The target is the NAD-binding domain of glucose-6-phosphate dehydrogenase from Bacillus.

Target sequence: MDSMTFLLFGATGDLAKRKIYPALYKLFSNGNITQSISIIGIGRRVMSDVEFQTKVEQSLATFSRRSTDDELGVEEFISTFRYCQLNTVNIEDYQDLLSLVKRRETELNIPENRMFYLSVIPEVFDVIALNIKEIGLWATKGLKRLIIEKPFAHHVTSAHEFNEKLIEDFDETDIFYIDHYL

Starting minibinder: MELTPLSSFRLLLALLVYFEGHPFASPEDKRRQAEARLKSILKDEYGKVSQESKDSVVDAFMRN

Modelled complex:
Amino acid sequence: MDSMTFLLFGATGDLAKRKIYPALYKLFSNGNITQSISIIGIGRRVMSDVEFQTKVEQSLATFSRRSTDDELGVEEFISTFRYCQLNTVNIEDYQDLLSLVKRRETELNIPENRMFYLSVIPEVFDVIALNIKEIGLWATKGLKRLIIEKPFAHHVTSAHEFNEKLIEDFDETDIFYIDHYL
Amino acid sequence: MELTPLSSFRLLLALLVYFEGHPFASPEDKRRQAEARLKSILKDEYGKVSQESKDSVVDAFMRN
């Protein structure tokens, strides 16, 4: 895998704790991530990087079936995580996010490959996507992907309307939908 | 069509998230279900992605 930044919107949510962090750890521990990775958790709650890292570590202890005695591997994985508090409708918070993303790319000496993983309610998908583009997070020279996790039984009309807006502002080959519940 | 590294990563992640905690009956069952789920994720794009790329994603899933 190429080096990248993984931006997780909904970082304090149940899907992240139960499934996303254990899956990322499997990828890390099995060498599927062969180069440096920057993981940035994004949520509405105020917390420090250390508090967030502690929550990820607790997630692995609770939900990872591969919890091993490799303490250095867990510590190394957790050290890739940073947290950004963000109100989805406040464009100025996205400036802070952009600054953090760029700082981590410099610190880790990684290219501007960015994967945006939206694990949030569908009603905010369009505002997040538009603000990512407006603030310049999407204007990377590297690779970029927008991944949208939809809960089961959400309105089809809402999903259709969001996709139409994305077609206007995004290349469809950069956008991926995952229906986690189906 | 060949998958880019980011596309391969997101598909592998999607499989890992979907099957987290799933009790497979056998390695053959695990592969069959992963292949079926990958087809479901890709939908109309499934036929456009090379079999080599699809097999590479499934092989990586089987190692996890």

Every structure and outcome described here is a computed prediction, and none rests on measurement.

The first candidate carries G21S, at a binder loop glycine that makes no lasting contact with the target. The predicted effect is neutral, and the starting design remains the current lead. Ser21 finds no steady partner either, which probably explains the result. A new hydrogen bond from binder Tyr18 to the backbone of target Leu182 brings no evident benefit.

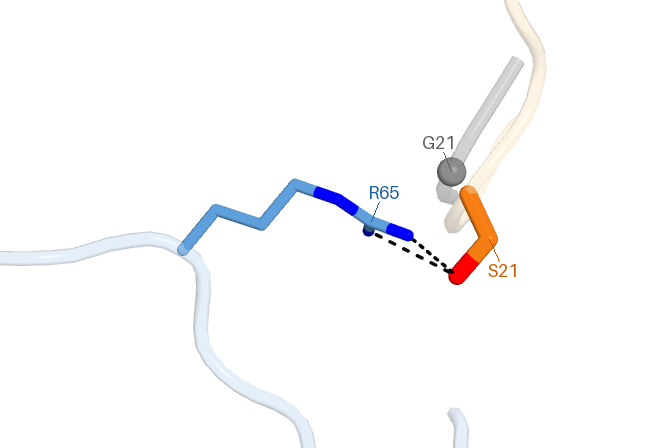
G21S near target Arg65, with the old residue in gray, the new one in orange and the target in blue. Each close-up shows one of several predicted models, with close polar atoms joined by dashes; the text follows the consensus of the predictions, so the two can differ.

The mutation P5D replaces a proline at the start of the binder's first helix, where it only grazes target Met1 and Asp2. The score is essentially unchanged, and proline stays. Asp5 rests against Met1 and forms a hydrogen bond to the backbone of Asp2, but it also brings its negative charge close to that of Asp2. Attraction and repulsion may roughly cancel.

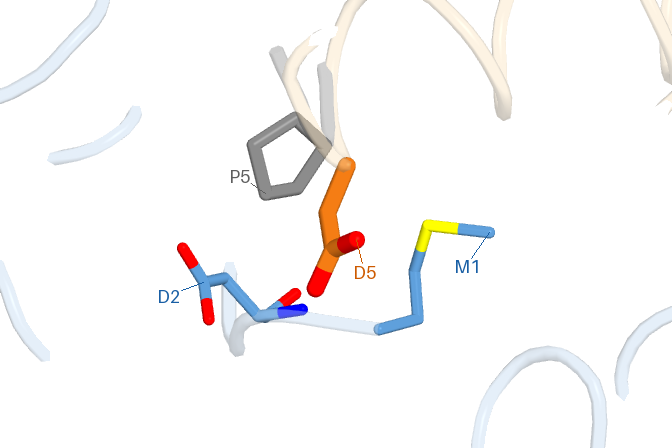
P5D beside target Met1 and Asp2.

P5R puts the opposite charge in place of the same proline, with its faint contact to target Met1 and Asp2. This candidate scores level with the current lead and is not adopted. Arg5 holds no steady contact, the binder shifts, and its Arg10 leaves target Ile147. Since either charge is tolerated, position 5 appears to contribute little to recognition.

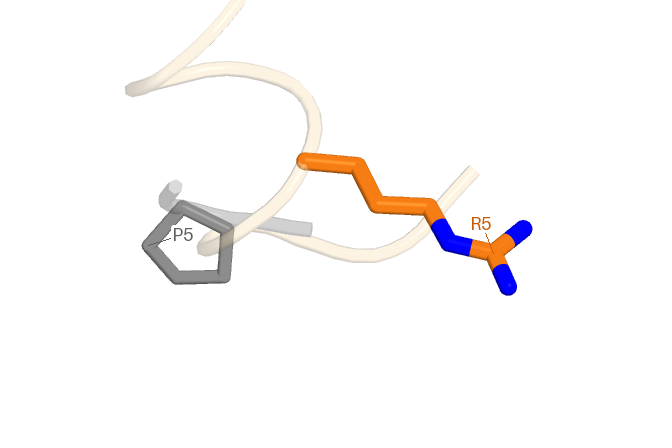
P5R, with the old binder overlaid on the new pose and no target residue near enough to draw.

In L6F, phenylalanine replaces a first-helix leucine that lies against target Met115, Leu143 and Arg145. The predicted effect is strongly positive, and this candidate becomes the current lead. Binder Phe6 keeps those partners and also reaches target Met4 and Lys144, while binder Leu11 and Ile41 settle against target Phe176. The larger ring probably fills this mostly nonpolar site more completely, outweighing any cost from binder Arg10 now lying near the similarly charged target Arg145.

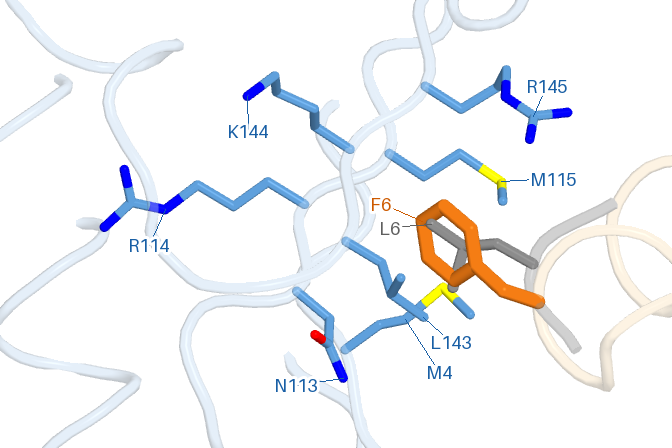
L6F among target Met4, Met115, Leu143, Lys144 and Arg145.

The next candidate, K43L, alters a binder loop lysine that just brushes target Asp179. It is far inferior by the score, so lysine is retained. Leu43 has no lasting target contact, and binder Tyr18 loses its contact with target His180. Lysine may offer a longer-range attraction to Asp179, or simply suit an exposed loop better, but the contacts alone do not explain so large a loss.

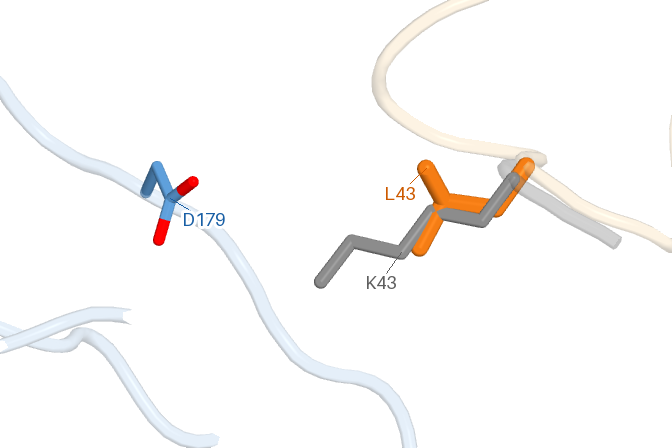
K43L near target Asp179.

F9E introduces a carboxylate where the binder's first helix sets a phenylalanine among target Met1, Met4, Phe6, Leu27, Ile33 and Met115. The mutation is predicted to diminish binding sharply and is dropped. Glu9 touches only Met1, and binder Tyr18 again parts from target His180. The likely cause is that a charged group, costly to strip of water, cannot replace an aromatic ring in a hydrophobic pocket.

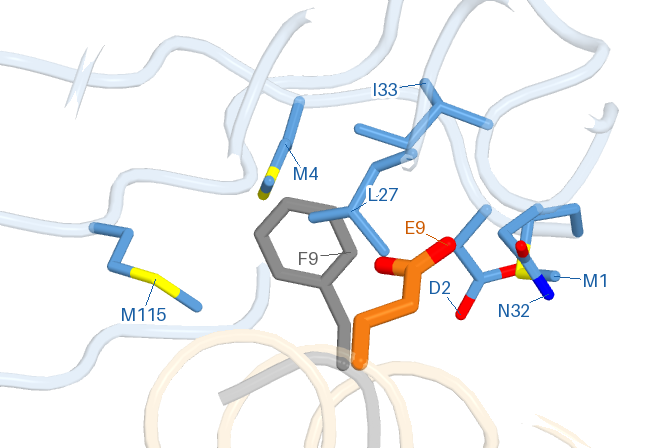
F9E with target Met1, Met4, Leu27, Ile33 and Met115.

One helical turn along, L13Y changes a binder leucine in contact with target Phe6, Ala23, Leu24, Leu27 and Tyr117. This is expected to hurt considerably, and the current lead stands. Tyr13 lies instead against target Lys19, Ile20 and Ile178, and the whole binder shifts. Its Phe6 trades target Leu143 and Lys144 for Ile147 and Phe176, and its Ser7 loses a hydrogen bond to target Arg145. Tyrosine seems too long or too polar for the leucine's site.

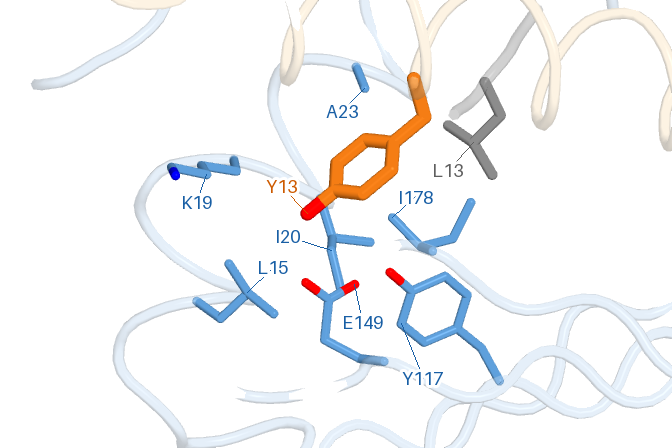
L13Y amid target Lys19, Ile20, Ala23, Tyr117 and Ile178.

At the binder's C-terminus, N64W replaces an asparagine that rests on target Asn30 and forms hydrogen bonds to Asn30, Asn32 and, through its own backbone, Arg66. The predicted effect is strongly negative, so asparagine stays. Trp64 lies against target Lys26 and Asn30 without those hydrogen bonds, and binder Leu16 also meets Lys26. Added bulk is apparently a poor exchange for polar pairing at this edge.

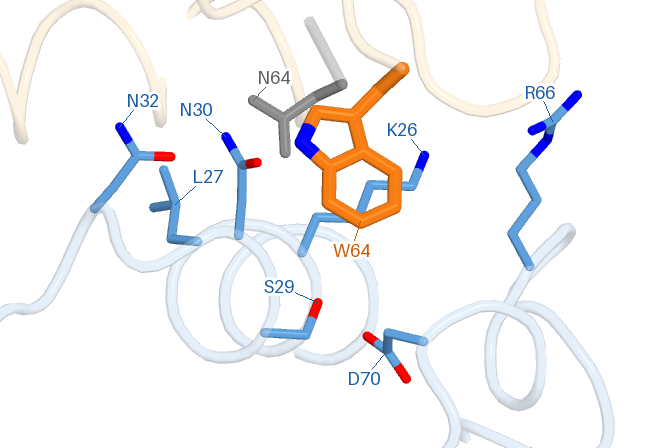
N64W near target Lys26, Asn30, Asn32 and Arg66.

The mutation E20H concerns a binder loop glutamate that touches target Lys19 and Pro22 and forms a salt bridge with Lys26. By the score the candidate is markedly inferior, and it is set aside. His20 still touches Lys19 and Pro22 and adds a hydrogen bond to the backbone of target Phe63, but the salt bridge is gone. A mostly neutral imidazole probably complements the nearby lysines less well than a carboxylate does.

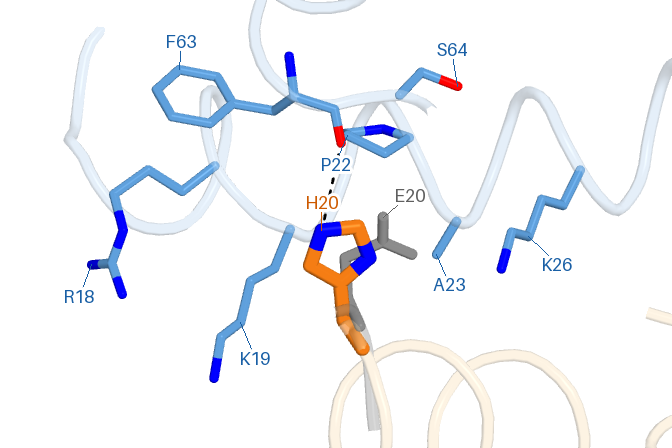
E20H with target Lys19, Pro22, Lys26 and Phe63.

V17Y enlarges a valine in the binder's first helix that sits against target Lys19 and Ile20. It is predicted to diminish binding greatly, and valine is kept. Tyr17 contacts target Lys19, Ile178 and His180 and forms a hydrogen bond to Glu149. However, the binder moves, losing the bond from its Ser7 to target Arg145 and the contact of its Arg10 with target Met115. As at position 13, making room for tyrosine seems to disturb the rest of the helix.

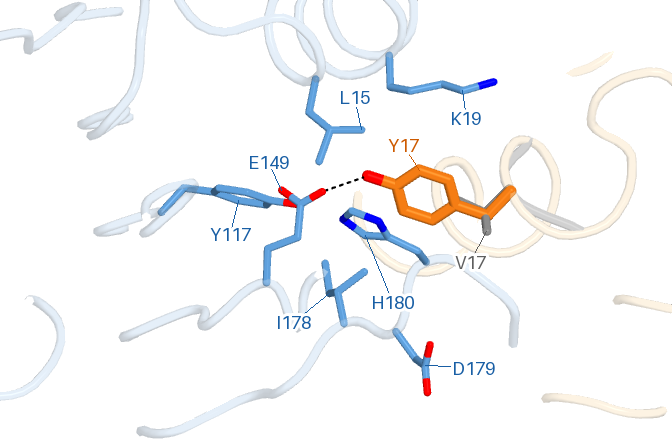
V17Y near target Lys19, Glu149, Ile178 and His180, with the old binder overlaid on the new pose.

With L16Q, a polar amide replaces a first-helix leucine that touches target Ala23 and Leu27. The mutation is expected to help, and it joins L6F in the current lead. Gln16 keeps both partners and extends to target Lys26. Elsewhere, the backbone of binder Tyr18 gains a hydrogen bond to target Lys19, although binder Leu13, Val17 and Tyr18 give up some packing. Glutamine may suit the border of the hydrophobic patch, with its methylene groups on the target and its amide toward water.

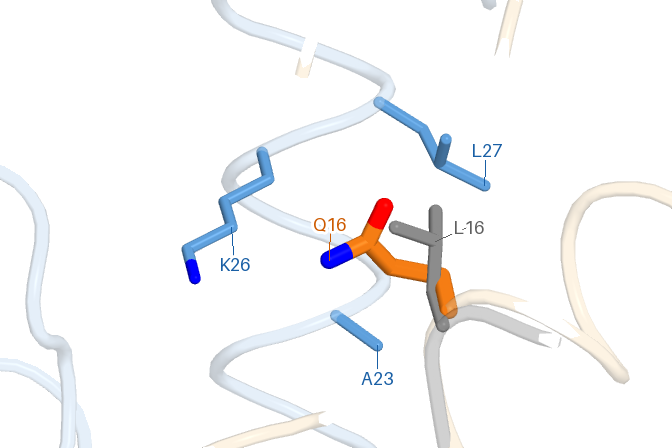
L16Q beside target Ala23, Lys26 and Leu27.

The candidate F9I returns to binder Phe9, now surrounded by target Met1, Met4, Leu27, Ile33 and Met115. The predicted effect is large and negative, leaving the current lead in place. Ile9 contacts target Met4, Phe6, Leu24, Leu27 and Ile33, but not Met1 or Met115. The binder shifts, and its Leu13 comes away from target Leu24 and Leu27. Hydrophobicity alone appears insufficient, perhaps because a shorter, branched side chain occupies the pocket only by moving the helix.

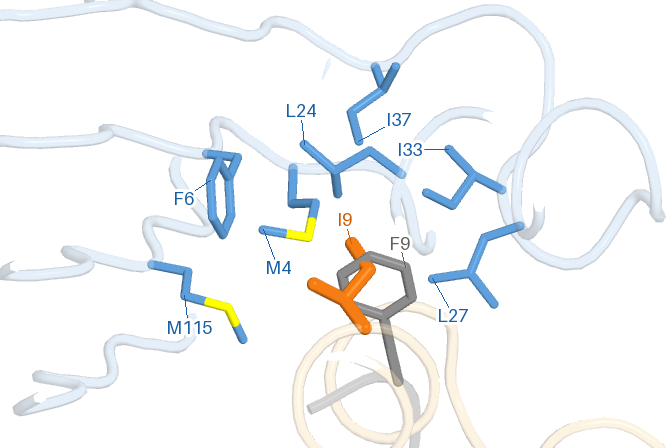
F9I among target Met4, Phe6, Leu24, Leu27, Ile33 and Met115.

F9Y adds a hydroxyl to the same ring, in its pocket of target Met1, Met4, Leu27, Ile33 and Met115. This candidate is much inferior by the score and is not carried forward. Tyr9 has the same neighbors, and binder Tyr18 even gains packing and a hydrogen bond with target Tyr181, so the contacts do not account for the loss. A plausible cost is the burial of a hydroxyl without a hydrogen-bonding partner.

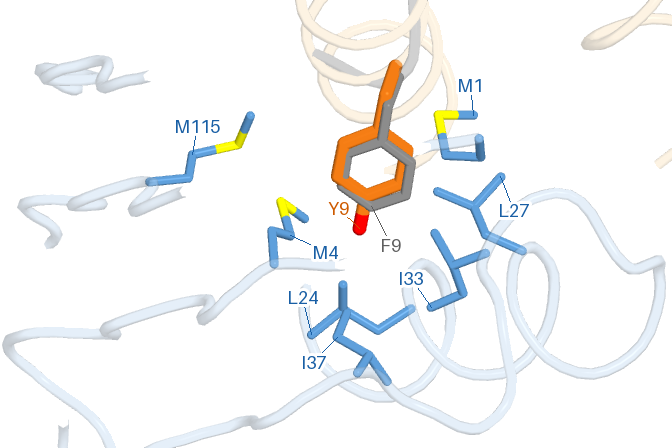
F9Y among target Met1, Met4, Leu27, Ile33 and Met115.

N64Q lengthens the binder's terminal asparagine, the hydrogen-bonding partner of target Asn30, Asn32 and Arg66, by a methylene group. It is expected neither to help nor to hurt, and Asn64 remains. Gln64 preserves the bonds to Asn30 and Asn32 and touches target Leu27, though its backbone no longer bonds to Arg66. Set beside the tryptophan result, this suggests that the amide matters more than its exact reach.

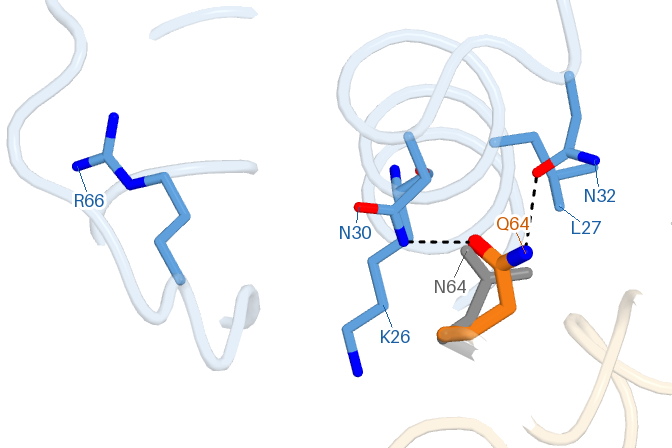
N64Q near target Leu27, Asn30, Asn32 and Arg66.

The mutation F6L restores the starting leucine where binder Phe6 contacts target Met4, Met115, Leu143, Lys144 and Arg145. It is predicted to diminish binding, so phenylalanine is retained. Leu6 holds every partner except Met4. The comparison thus favors the ring with either leucine or glutamine at position 16, and its reach to Met4 is a likely part of the advantage.

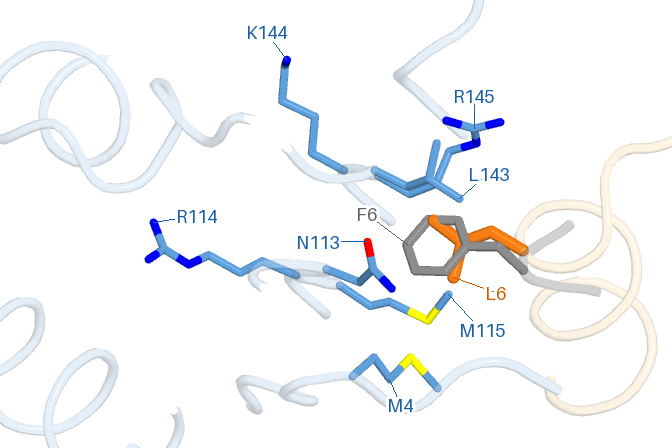
F6L with target Met4, Met115, Leu143, Lys144 and Arg145.

R10A shortens an arginine in the binder's first helix that lies on target Ile147 and Phe176, with its charge close to that of target Arg145. The candidate is superior by the score and becomes the current lead. Ala10 fits against target Met115 and Phe176. The backbone of binder Phe6 gains a hydrogen bond to target Asp2, and binder Ala14 and Tyr18 meet target Ile178 and Tyr181, respectively. Relief of charge repulsion and a closer fit probably outweigh the losses, as binder Leu13 leaves target Tyr117 and binder Glu20 gives up its salt bridge to target Lys26.

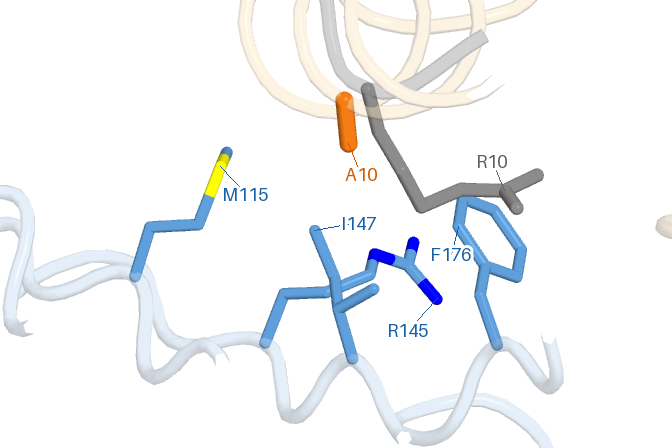
R10A beside target Met115, Arg145, Ile147 and Phe176.

The best design overall combines L6F, L16Q and R10A. It is far superior to the start by the score, and its interface is predicted with confidence.

Final sequence: MELTPFSSFALLLALQVYFEGHPFASPEDKRRQAEARLKSILKDEYGKVSQESKDSVVDAFMRN

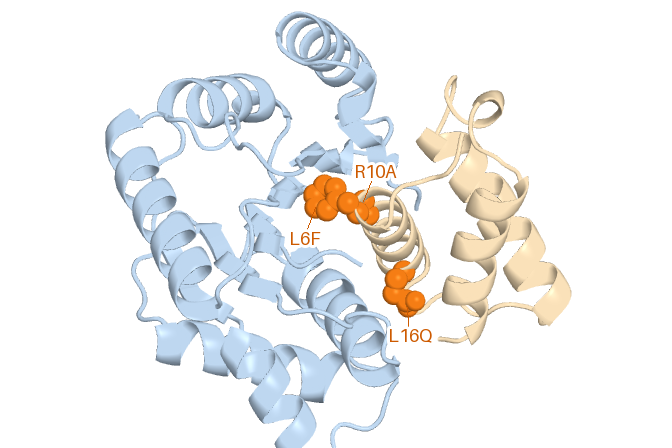
The final complex, with the target in pale blue, the binder in pale orange and the side chains that differ from the start as orange spheres.

For this target, the predictions favor a binder helix whose nonpolar face is closely matched in size and shape to the surface beneath it. Phenylalanine is preferred at binder position 6, reaching from target Met4 to Leu143 and Arg145, and at position 9, in the pocket of target Met4, Leu27, Ile33 and Met115. Binder Leu13 and Val17 continue that face along the target helix bearing Ile20, Ala23, Leu24 and Leu27. Small, uncharged alanine is favored over arginine at position 10, near target Arg145.

Around this core, the predictions favor polar binder residues: glutamine at 16, glutamate at 20 near the target's lysines, lysine at 43 and an amide at 64. The final model lacks the Glu20 salt bridge and the Asn64 hydrogen bonds, so their general character may matter more than any single bond. Positions 5 and 21 tolerate the mutations tried. The predictions argue against charge, a hydroxyl or a shorter branched chain at position 9, tyrosine at 13 or 17, and tryptophan at 64, even where such changes bring new contacts.